A binder at this site on glutathione S-transferase GstB, from Rhodobacterales, had to suit two kinds of chemistry at once: a helical surface of aromatic and small side chains, and nearby arginines, lysine and aspartates that are costly to bury without partners.

The target sequence: MKLYGRKTSINVQKVRWLLEELGMAHELQELGGAFGGLDTAEFAALNPNKLVPVLVDGDLVLWESNAILRYLARHHSKGAVEGRSAAEIAQADMWMEWFQSTAFAPLTAVFYQTVRLPRADRDPGTCAAAVQRLNSAYQLLDQQLEGRDFLVAERLTLGDIVVGSSLYRYFTMAFDRPALPALEAYYDRLQQRPAYVEGVMVSYESLRAKES

The starting design, a 93-residue minibinder: MAMTKEELVEEVARLIRKQLKKKGYSKDEAERAVKAFEKASPNMSDAVLERLIELLRGEDVDLGHVRALIAAKIDDGDDIDDLLLLAKFSDDI

Here is the predicted structure of the unmutated complex.
């Protein structure tokens, strides 16, 4: 099994966290960011979008991080993180879609405004609007986690993999957050998992803009 | 020779087409991205336009960075989907 990506990519981190939870050995082919290699004919043959992650499992070549997660959970977890009922699978999928449609864009915008853009290219109004949208989305998560250890089941599911992978950035980027006691406790519990530390808690300082 | 704002806008548009062609975008995709930039350009200062030119002329152009500068100047109802084409191959986060 071979994974193309970089450890500093949030989408690659989702896949790496799941692989670590499943105890699955894999080869990491480093591409993207400082490693380069995305803009070659060889990589375009694996993924026409020229983005990471890409999974190669025997003859299967698969791109889209959430599709990779569903494949791994179905074929390699025996239901452990996919869900034990149609309802659990659907609710995990609901949170995966919510993250992609609601939280990912403002998270990316805050990442640009606090990390990836040099300070001279940042826009305080754009940053404030993105922070407001991001905090509103994560207040919903905080409410959902009241009285719960996980988003869907009483164990880790793909909903947690997708949402939980964002929390290292959410809690470490330089912006003001409201009090989120249930989400903070959830993040603290995830940090006790060796797989989360290995897969998700990877510094993004190499992505930080160089200042002149 | 200092460029006028109109000349700066034209140069940014030219460079966007050049960079998107290098990245394998179709002519239609490149024109949609340029039109989204042009709609936002009245809200840009000469300094922002000059910064865009600097970024677009650099080695290993970061189109995600370019998109982020332009997006800050787009009003609601503009063609935000067309501007996303600039970051189609960007390894953002």
């Amino acid at each position: 099994m071979k994974l193309y990506g970089r450890k500093t990519s949030i989408n690659v981190q989702k896949v790496r966290w799941l692989l670590e939870e499943l105890g699955m050995a894999h080869e990491l082919q480093e591409l993207g960011g400082a490693f380069g290699g995305l803009d070659t004919a060889e990589f375009a043959a694996l993924n026409p979008n020229k983005l990471v992650p890409v999974l190669v499992d025997g003859d299967l070549v698969l791109w889209e991080s959430n599709a990779i997660l569903r494949y791994l959970a179905r074929h390699h977890s025996k239901g452990a993180v996919e869900g034990r009922s149609a309802a659990e699978i659907a609710q995990a999928d609901m949170w995966m879609e919510w993250f992609q449609s609601t939280a990912f864009a403002p998270l990316t915008a805050v990442f640009y405004q606090t990390v990836r853009l040099p300070r001279a290219d940042r826009d305080p109004g754009t940053c404030a609007a993105a922070v407001q949208r991001l905090n509103s989305a994560y207040q919903l998560l905080d409410q959902q986690l009241e009285g719960r250890d996980f988003l869907v089941a009483e164990r880790l599911t793909l909903g947690d993999i997708v949402v939980g992978s964002s929390l290292y950035r959410y809690f470490t980027m330089a912006f003001d957050r409201p009090a989120l006691p249930a989400l903070e406790a959830y993040y603290d519990r995830l940090q006790q998992r060796p797989a989360y530390v290995e897969g998700v808690m990877v510094s993004y300082e190499s992505l930080r803009a160089k200042e002149s | 020779m200092a460029m006028t704002k109109e000349e700066l806008v034209e140069e940014v548009a030219r460079l966007i087409r050049k960079q998107l062609k290098k990245k394998g975008y179709s002519k239609d995709e490149a024109e949609r991205a340029v039109k989204a930039f042009e709609k936002a350009s009245p809200n840009m200062s000469d300094a922002v336009l000059e910064r865009l030119i600097e970024l677009l002329r650099g080695e290993d152009v970061d189109l995600g960075h370019v998109r982020a500068l332009i997006a800050a100047k787009i009003d609601d109802g503009d063609d935000i989907d067309d501007l996303l084409l600039l970051a189609k191959f960007s390894d953002d986060i």

All structures were predicted, and every effect came from comparing computed interfaces, with nothing measured. At the start, the binder's fourth helix lay along target Y112, L117, P118 and D121, while its tail, D91 to I93, reached target R6, I10, F104, T108, R116 and R169. This design served as the current lead until a variant surpassed it.

Trial 1 made the replacements K73E/F89K. Binder K73 had grazed target D123, and F89 had rested against target N49. The variant underperformed in silico. It could not be placed reliably on the target, so its contacts were unknown, though a glutamate near D123 may have been repelled.

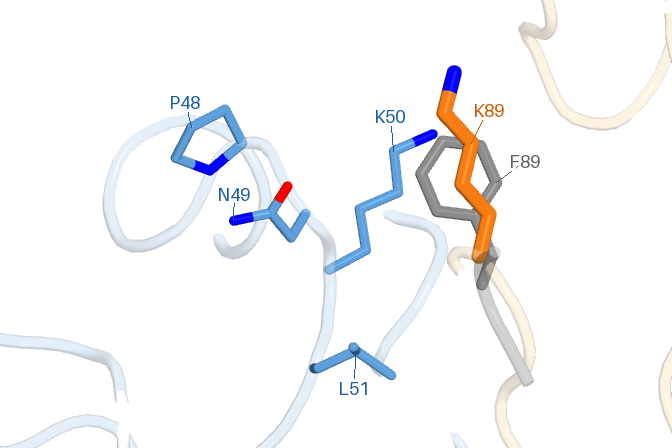
F89K near target N49, K50 and L51, overlaid on the earlier pose, with the old side chain gray, the new one orange and target residues blue. In every panel, a dashed line is a polar contact in that particular model; the description keeps to bonds found in a majority of the models.

Trial 2 introduced R67F/A68G. Binder R67 had no lasting target contact, while A68 sat against target Y112 and L117. This pair outperformed the start in silico and became the current lead. F67 stayed clear of the target and G68 only brushed it, but the binder shifted. The backbones of binder G24 and A72 gained hydrogen bonds to target K50 and T126, while binder D92 lost its bond to target Y112. Removing the methyl group may have let the helix settle differently, although neither replacement was tested alone.

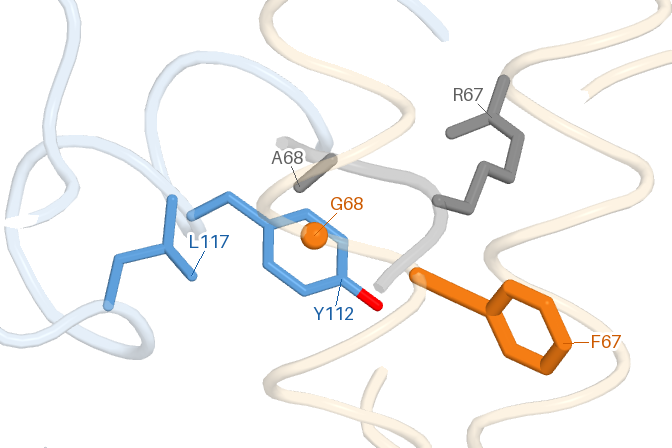
R67F/A68G, with target Y112 and L117.

Trial 3 combined D62E/I93F. Binder D62 had formed a salt bridge with target R116. I93 had nestled against target F104 and T108, its backbone hydrogen-bonded to target I10 and R169. In silico, the result underperformed by a wide margin. No trustworthy pose emerged; the ring may have been too bulky, or the longer acid poorly placed.

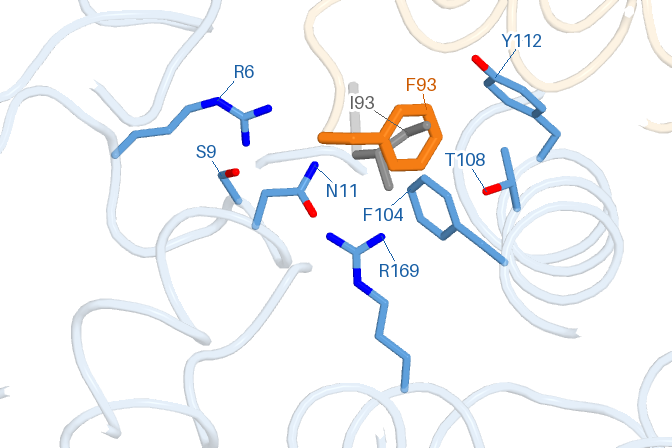
I93F among target F104, T108, Y112 and R169.

In trial 4, D91E/I93V changed the same isoleucine along with binder D91, which had a salt bridge to target R6 and also touched G33 and L38. The current lead outperformed this variant in silico. E91 kept its hydrogen bonds but lost the salt bridge. V93 still met target F104 but gave up T108, I10 and R169, bonding to S9 instead. Lengthening one side chain and shortening the other probably disturbed the tail's fit.

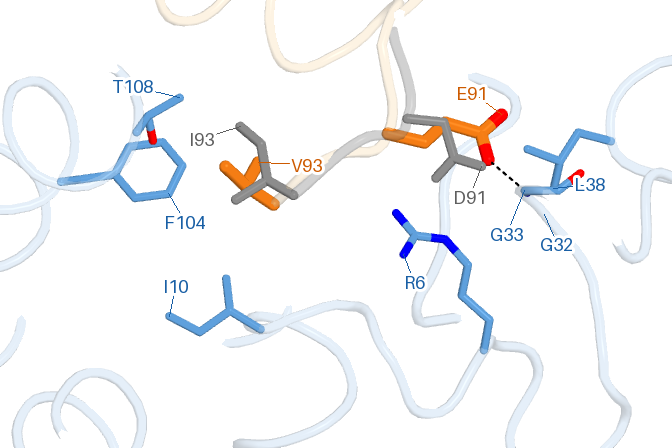
D91E/I93V, with target R6, I10, G33, L38, F104 and T108.

Trial 5 paired E29K/I93L, replacing a binder glutamate that skimmed target N49 and the isoleucine beside target F104 and T108. The pair underperformed in silico. K29 gained a hydrogen bond to N49, and L93 kept the nonpolar contacts and the bond to target I10, but not the one to R169. Leucine's different branching may have displaced the chain end.

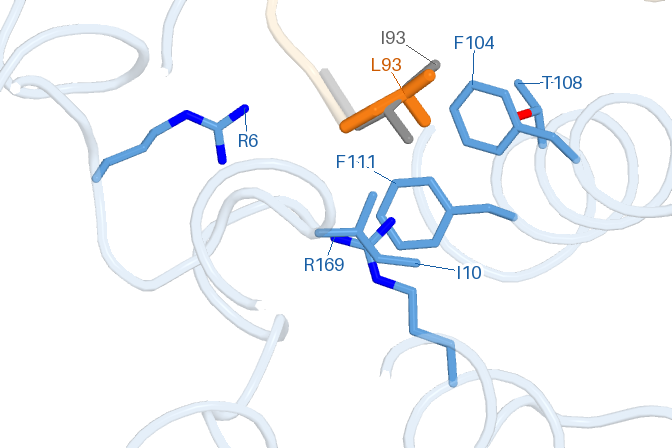
I93L beside target I10, F104, T108 and R169.

Trial 6 tested G68A/K88G. Binder G68 had lightly touched target Y112 and L117, and K88 had leaned on target L51. The variant heavily underperformed the current lead in silico. A68 again pressed against Y112 and L117, and G88 left L51. The binder moved, losing the G24 and A72 hydrogen bonds and the salt bridge from K73 to target D123, though it made others. This fitted the idea that glycine at 68 permitted a more favorable pose, but glycine at 88 could also have loosened the fifth helix.

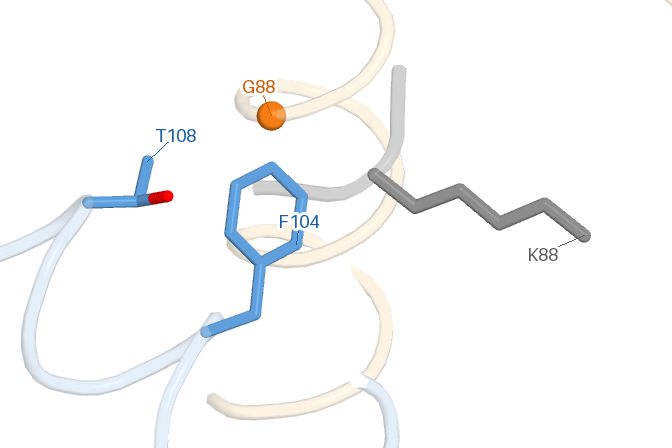
K88G near target F104 and T108, with the old binder overlaid on the new pose.

Trial 7 brought D92S/I93L. Binder D92 had been salt-bridged to target R116, and I93 had held its place by target F104, T108, I10 and R169. Here the design underperformed badly in silico. S92 touched R116 but could not balance its charge, and L93 again lacked the R169 bond. The deficit exceeded that of trial 5, which also carried I93L, suggesting that the missing acid mattered.

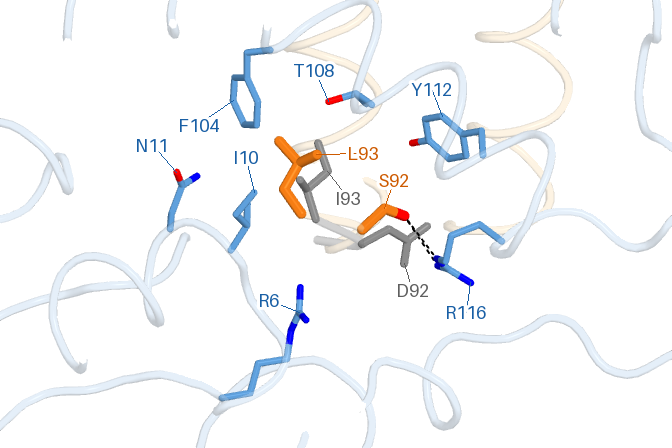
D92S/I93L, with target I10, F104, T108 and R116.

The replacements in trial 8 were L83A/D92E. Binder L83 had contacted target A105, and D92 had paired with target R116. The current lead far outperformed the variant in silico. A83 no longer reached the target, whereas E92 kept the salt bridge and added contact with target Y112. Lost nonpolar bulk or a more flexible acid could each have been responsible.

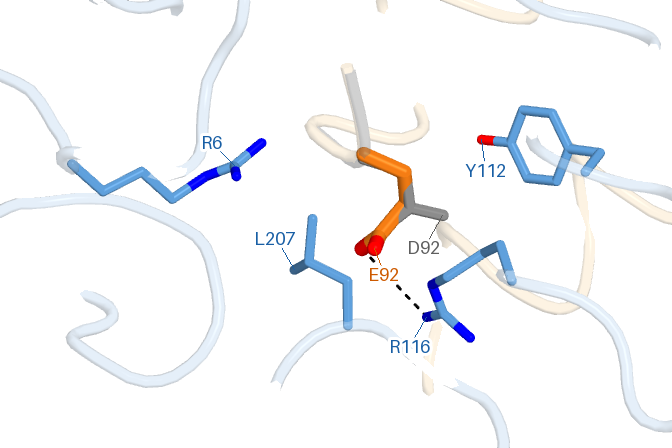
D92E beside target Y112 and R116.

Trial 9 made L69I/A87R. Binder L69 had only marginal contact with target L117 and D121, as did A87 with target T108 and Y112. The variant outperformed the current lead in silico and replaced it. I69 settled against D121, and R87 lay on T108 and Y112, while binder D92 regained its hydrogen bond to Y112. Arginine's long stem and flat tip probably covered surface that alanine could not reach, though I69 may have contributed. Binder I80 and L83 drew away from target A105.

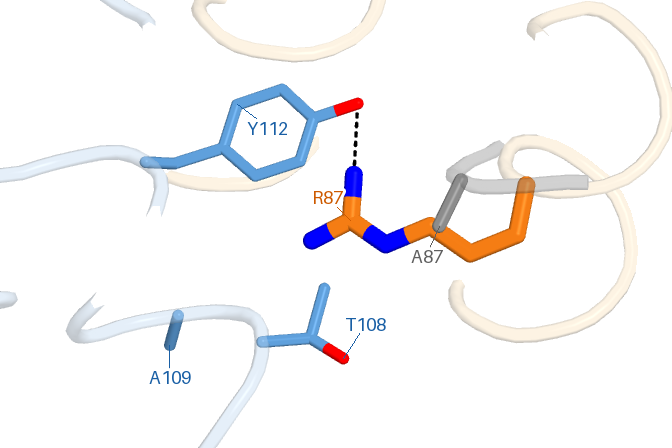
A87R, with target T108, A109 and Y112.

Trial 10 applied K73E/R87K. Binder K73 had a salt bridge to target D123, and R87 covered target T108 and Y112. A large drop followed, with the variant underperforming in silico. E73 put a negative charge next to D123, K87 found no stable partner, and the salt bridge from binder D76 to target R133 disappeared. Repulsion was a likely cause, and positive charge alone appeared insufficient to hold the contacts at 87.

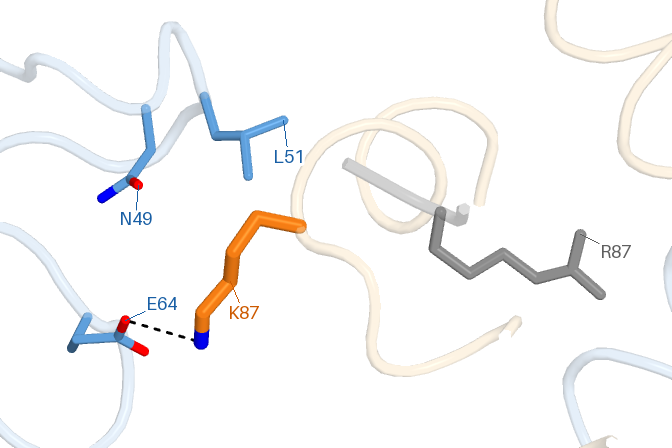
R87K, with target N49, L51 and E64 and the old binder overlaid on the new pose.

Trial 11 examined K73F/D92E. Binder K73 had paired with target D123, while D92 had engaged target R116 and Y112. This combination underperformed in silico. F73 made no persistent contact, and E92 retained the R116 salt bridge but lost the hydrogen bond to Y112. Both replacements removed a polar interaction, so either might explain the decline.

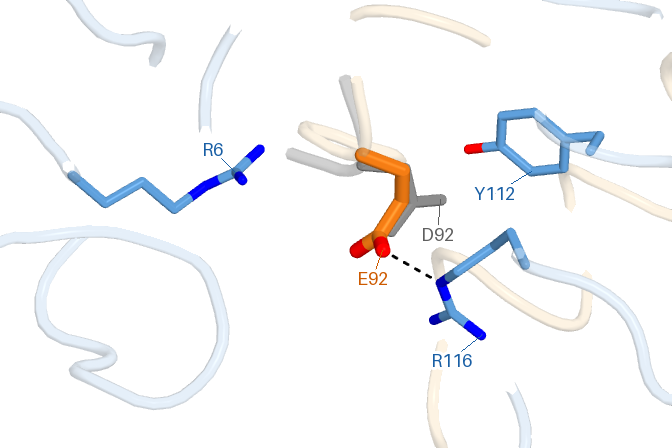
D92E among target R6, Y112 and R116.

In trial 12, I80V/L83F altered the binder's fifth helix, where I80 just brushed target A105 and L83 had no regular contact. In silico the pair outperformed the current lead, and both replacements were carried forward. V80 remained peripheral, but F83 spread over target A105, T108 and A109, and binder L84 met target F104. Those small target side chains probably left room for a broad ring, making F83 the likelier contributor, though it was not tested separately.

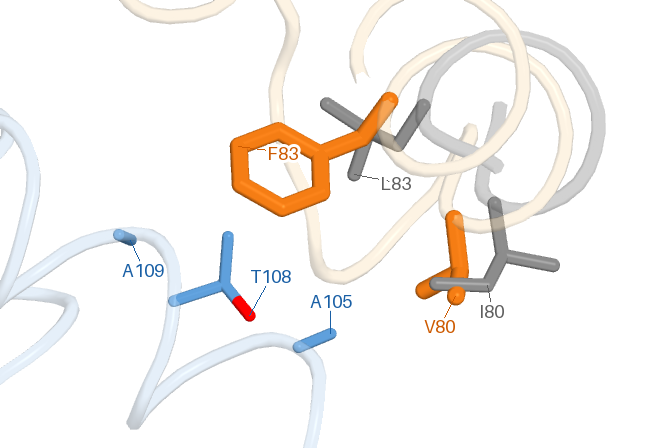
I80V/L83F facing target A105, T108 and A109.

Trial 13 joined D62E/G77D. Binder D62 had a salt bridge with target R116, and G77 sat in a loop away from contact. The design underperformed severely in silico. E62 hardly reached R116, and D77 touched target R133 without forming a salt bridge. Binder Y25 and K88 also lost target K50 and L51. The longer acid seemed a poor match, as it may have been in trial 3, and replacing glycine could have strained the loop.

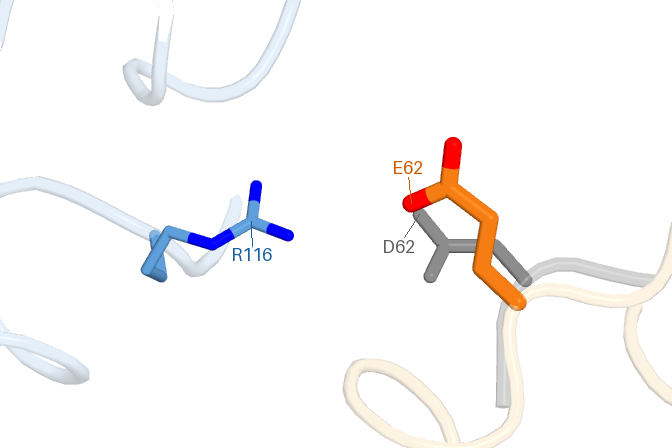
D62E beside target R116.

Trial 14 used A2S/G64S. Binder A2 had no steady partner, and G64 lay at the edge of target R116. The variant underperformed the current lead in silico. S2 stayed off the target, S64 glanced off target Y112 and R116, and binder K88 lost target L51. These small changes offered no clear explanation.

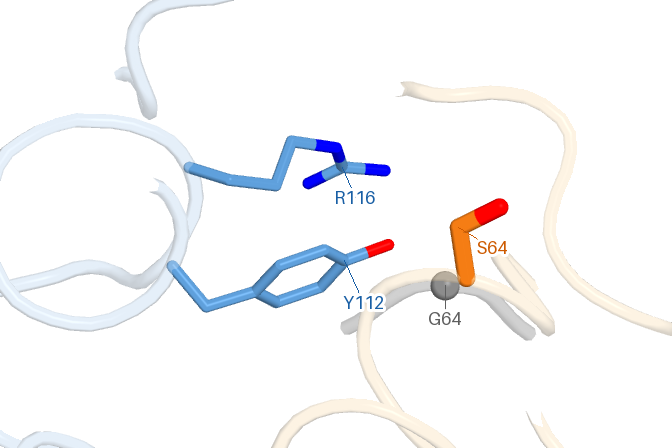
G64S near target Y112 and R116.

Trial 15 introduced L52I/R87A. Binder L52 made no sustained target contact, and R87 by then rested on target F104 and T108. The current lead outperformed it in silico. I52 remained out of contact, and A87 only skimmed target Y112. Binder I93 lost its side-chain contact with target I10 and its bond to R169. Together with trials 9 and 10, this suggested that arginine both covered the target helix and helped position the tail.

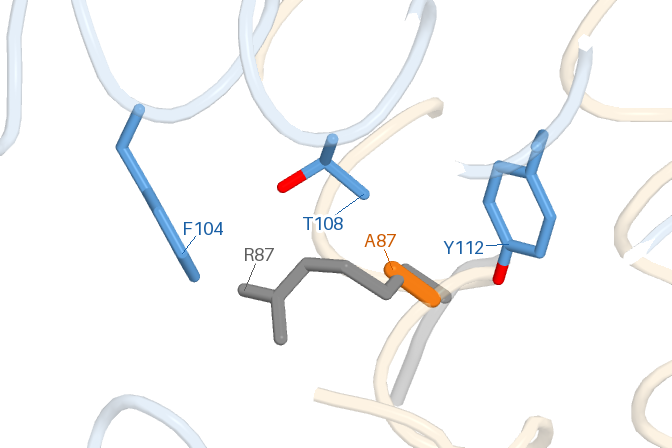
R87A, with target F104, T108 and Y112.

The best design came from trial 12 and carried R67F/A68G/L69I/I80V/L83F/A87R. It far outperformed the start in silico, with a confidently predicted interface.

Its sequence: MAMTKEELVEEVARLIRKQLKKKGYSKDEAERAVKAFEKASPNMSDAVLERLIELLRGEDVDLGHVFGIIAAKIDDGDDVDDFLLLRKFSDDI

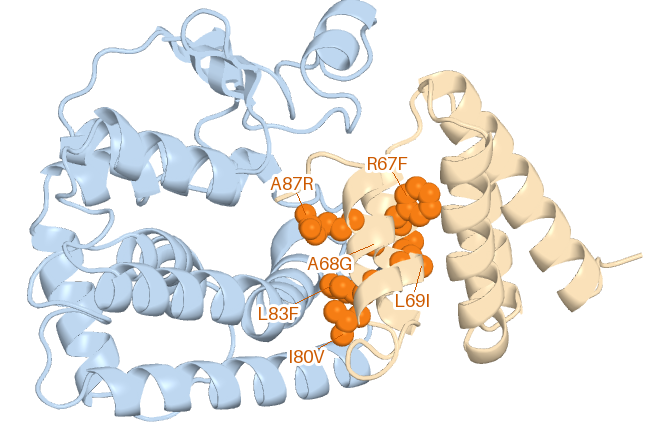
The final complex, with the target pale blue, the binder pale orange and side chains that differ from the start as orange spheres.

The predictions favored broad coverage of the target helix from F104 to A109, with an aromatic ring at binder position 83, leucine at 84 and arginine at 87. They favored isoleucine at 93, its side chain against target I10, F104 and T108 and its backbone bonded to I10 and R169. Around this center they favored matched charges: aspartate at binder 91 for target R6, aspartates at 62 and 92 for target R116, and lysine at 73 for target D123. Binder R51 and D76 completed the pattern opposite target D121 and R133. Glycine at binder 68, isoleucine at 69 and lysine at 88 accompanied the preferred pose.

Because replacements always came in pairs, each preference remained an inference. The changes to avoid, by these predictions, were lengthening the interface aspartates to glutamate, placing an acid opposite target D123, trimming binder 83, 87 or 88, and exchanging the terminal isoleucine for valine, leucine or phenylalanine.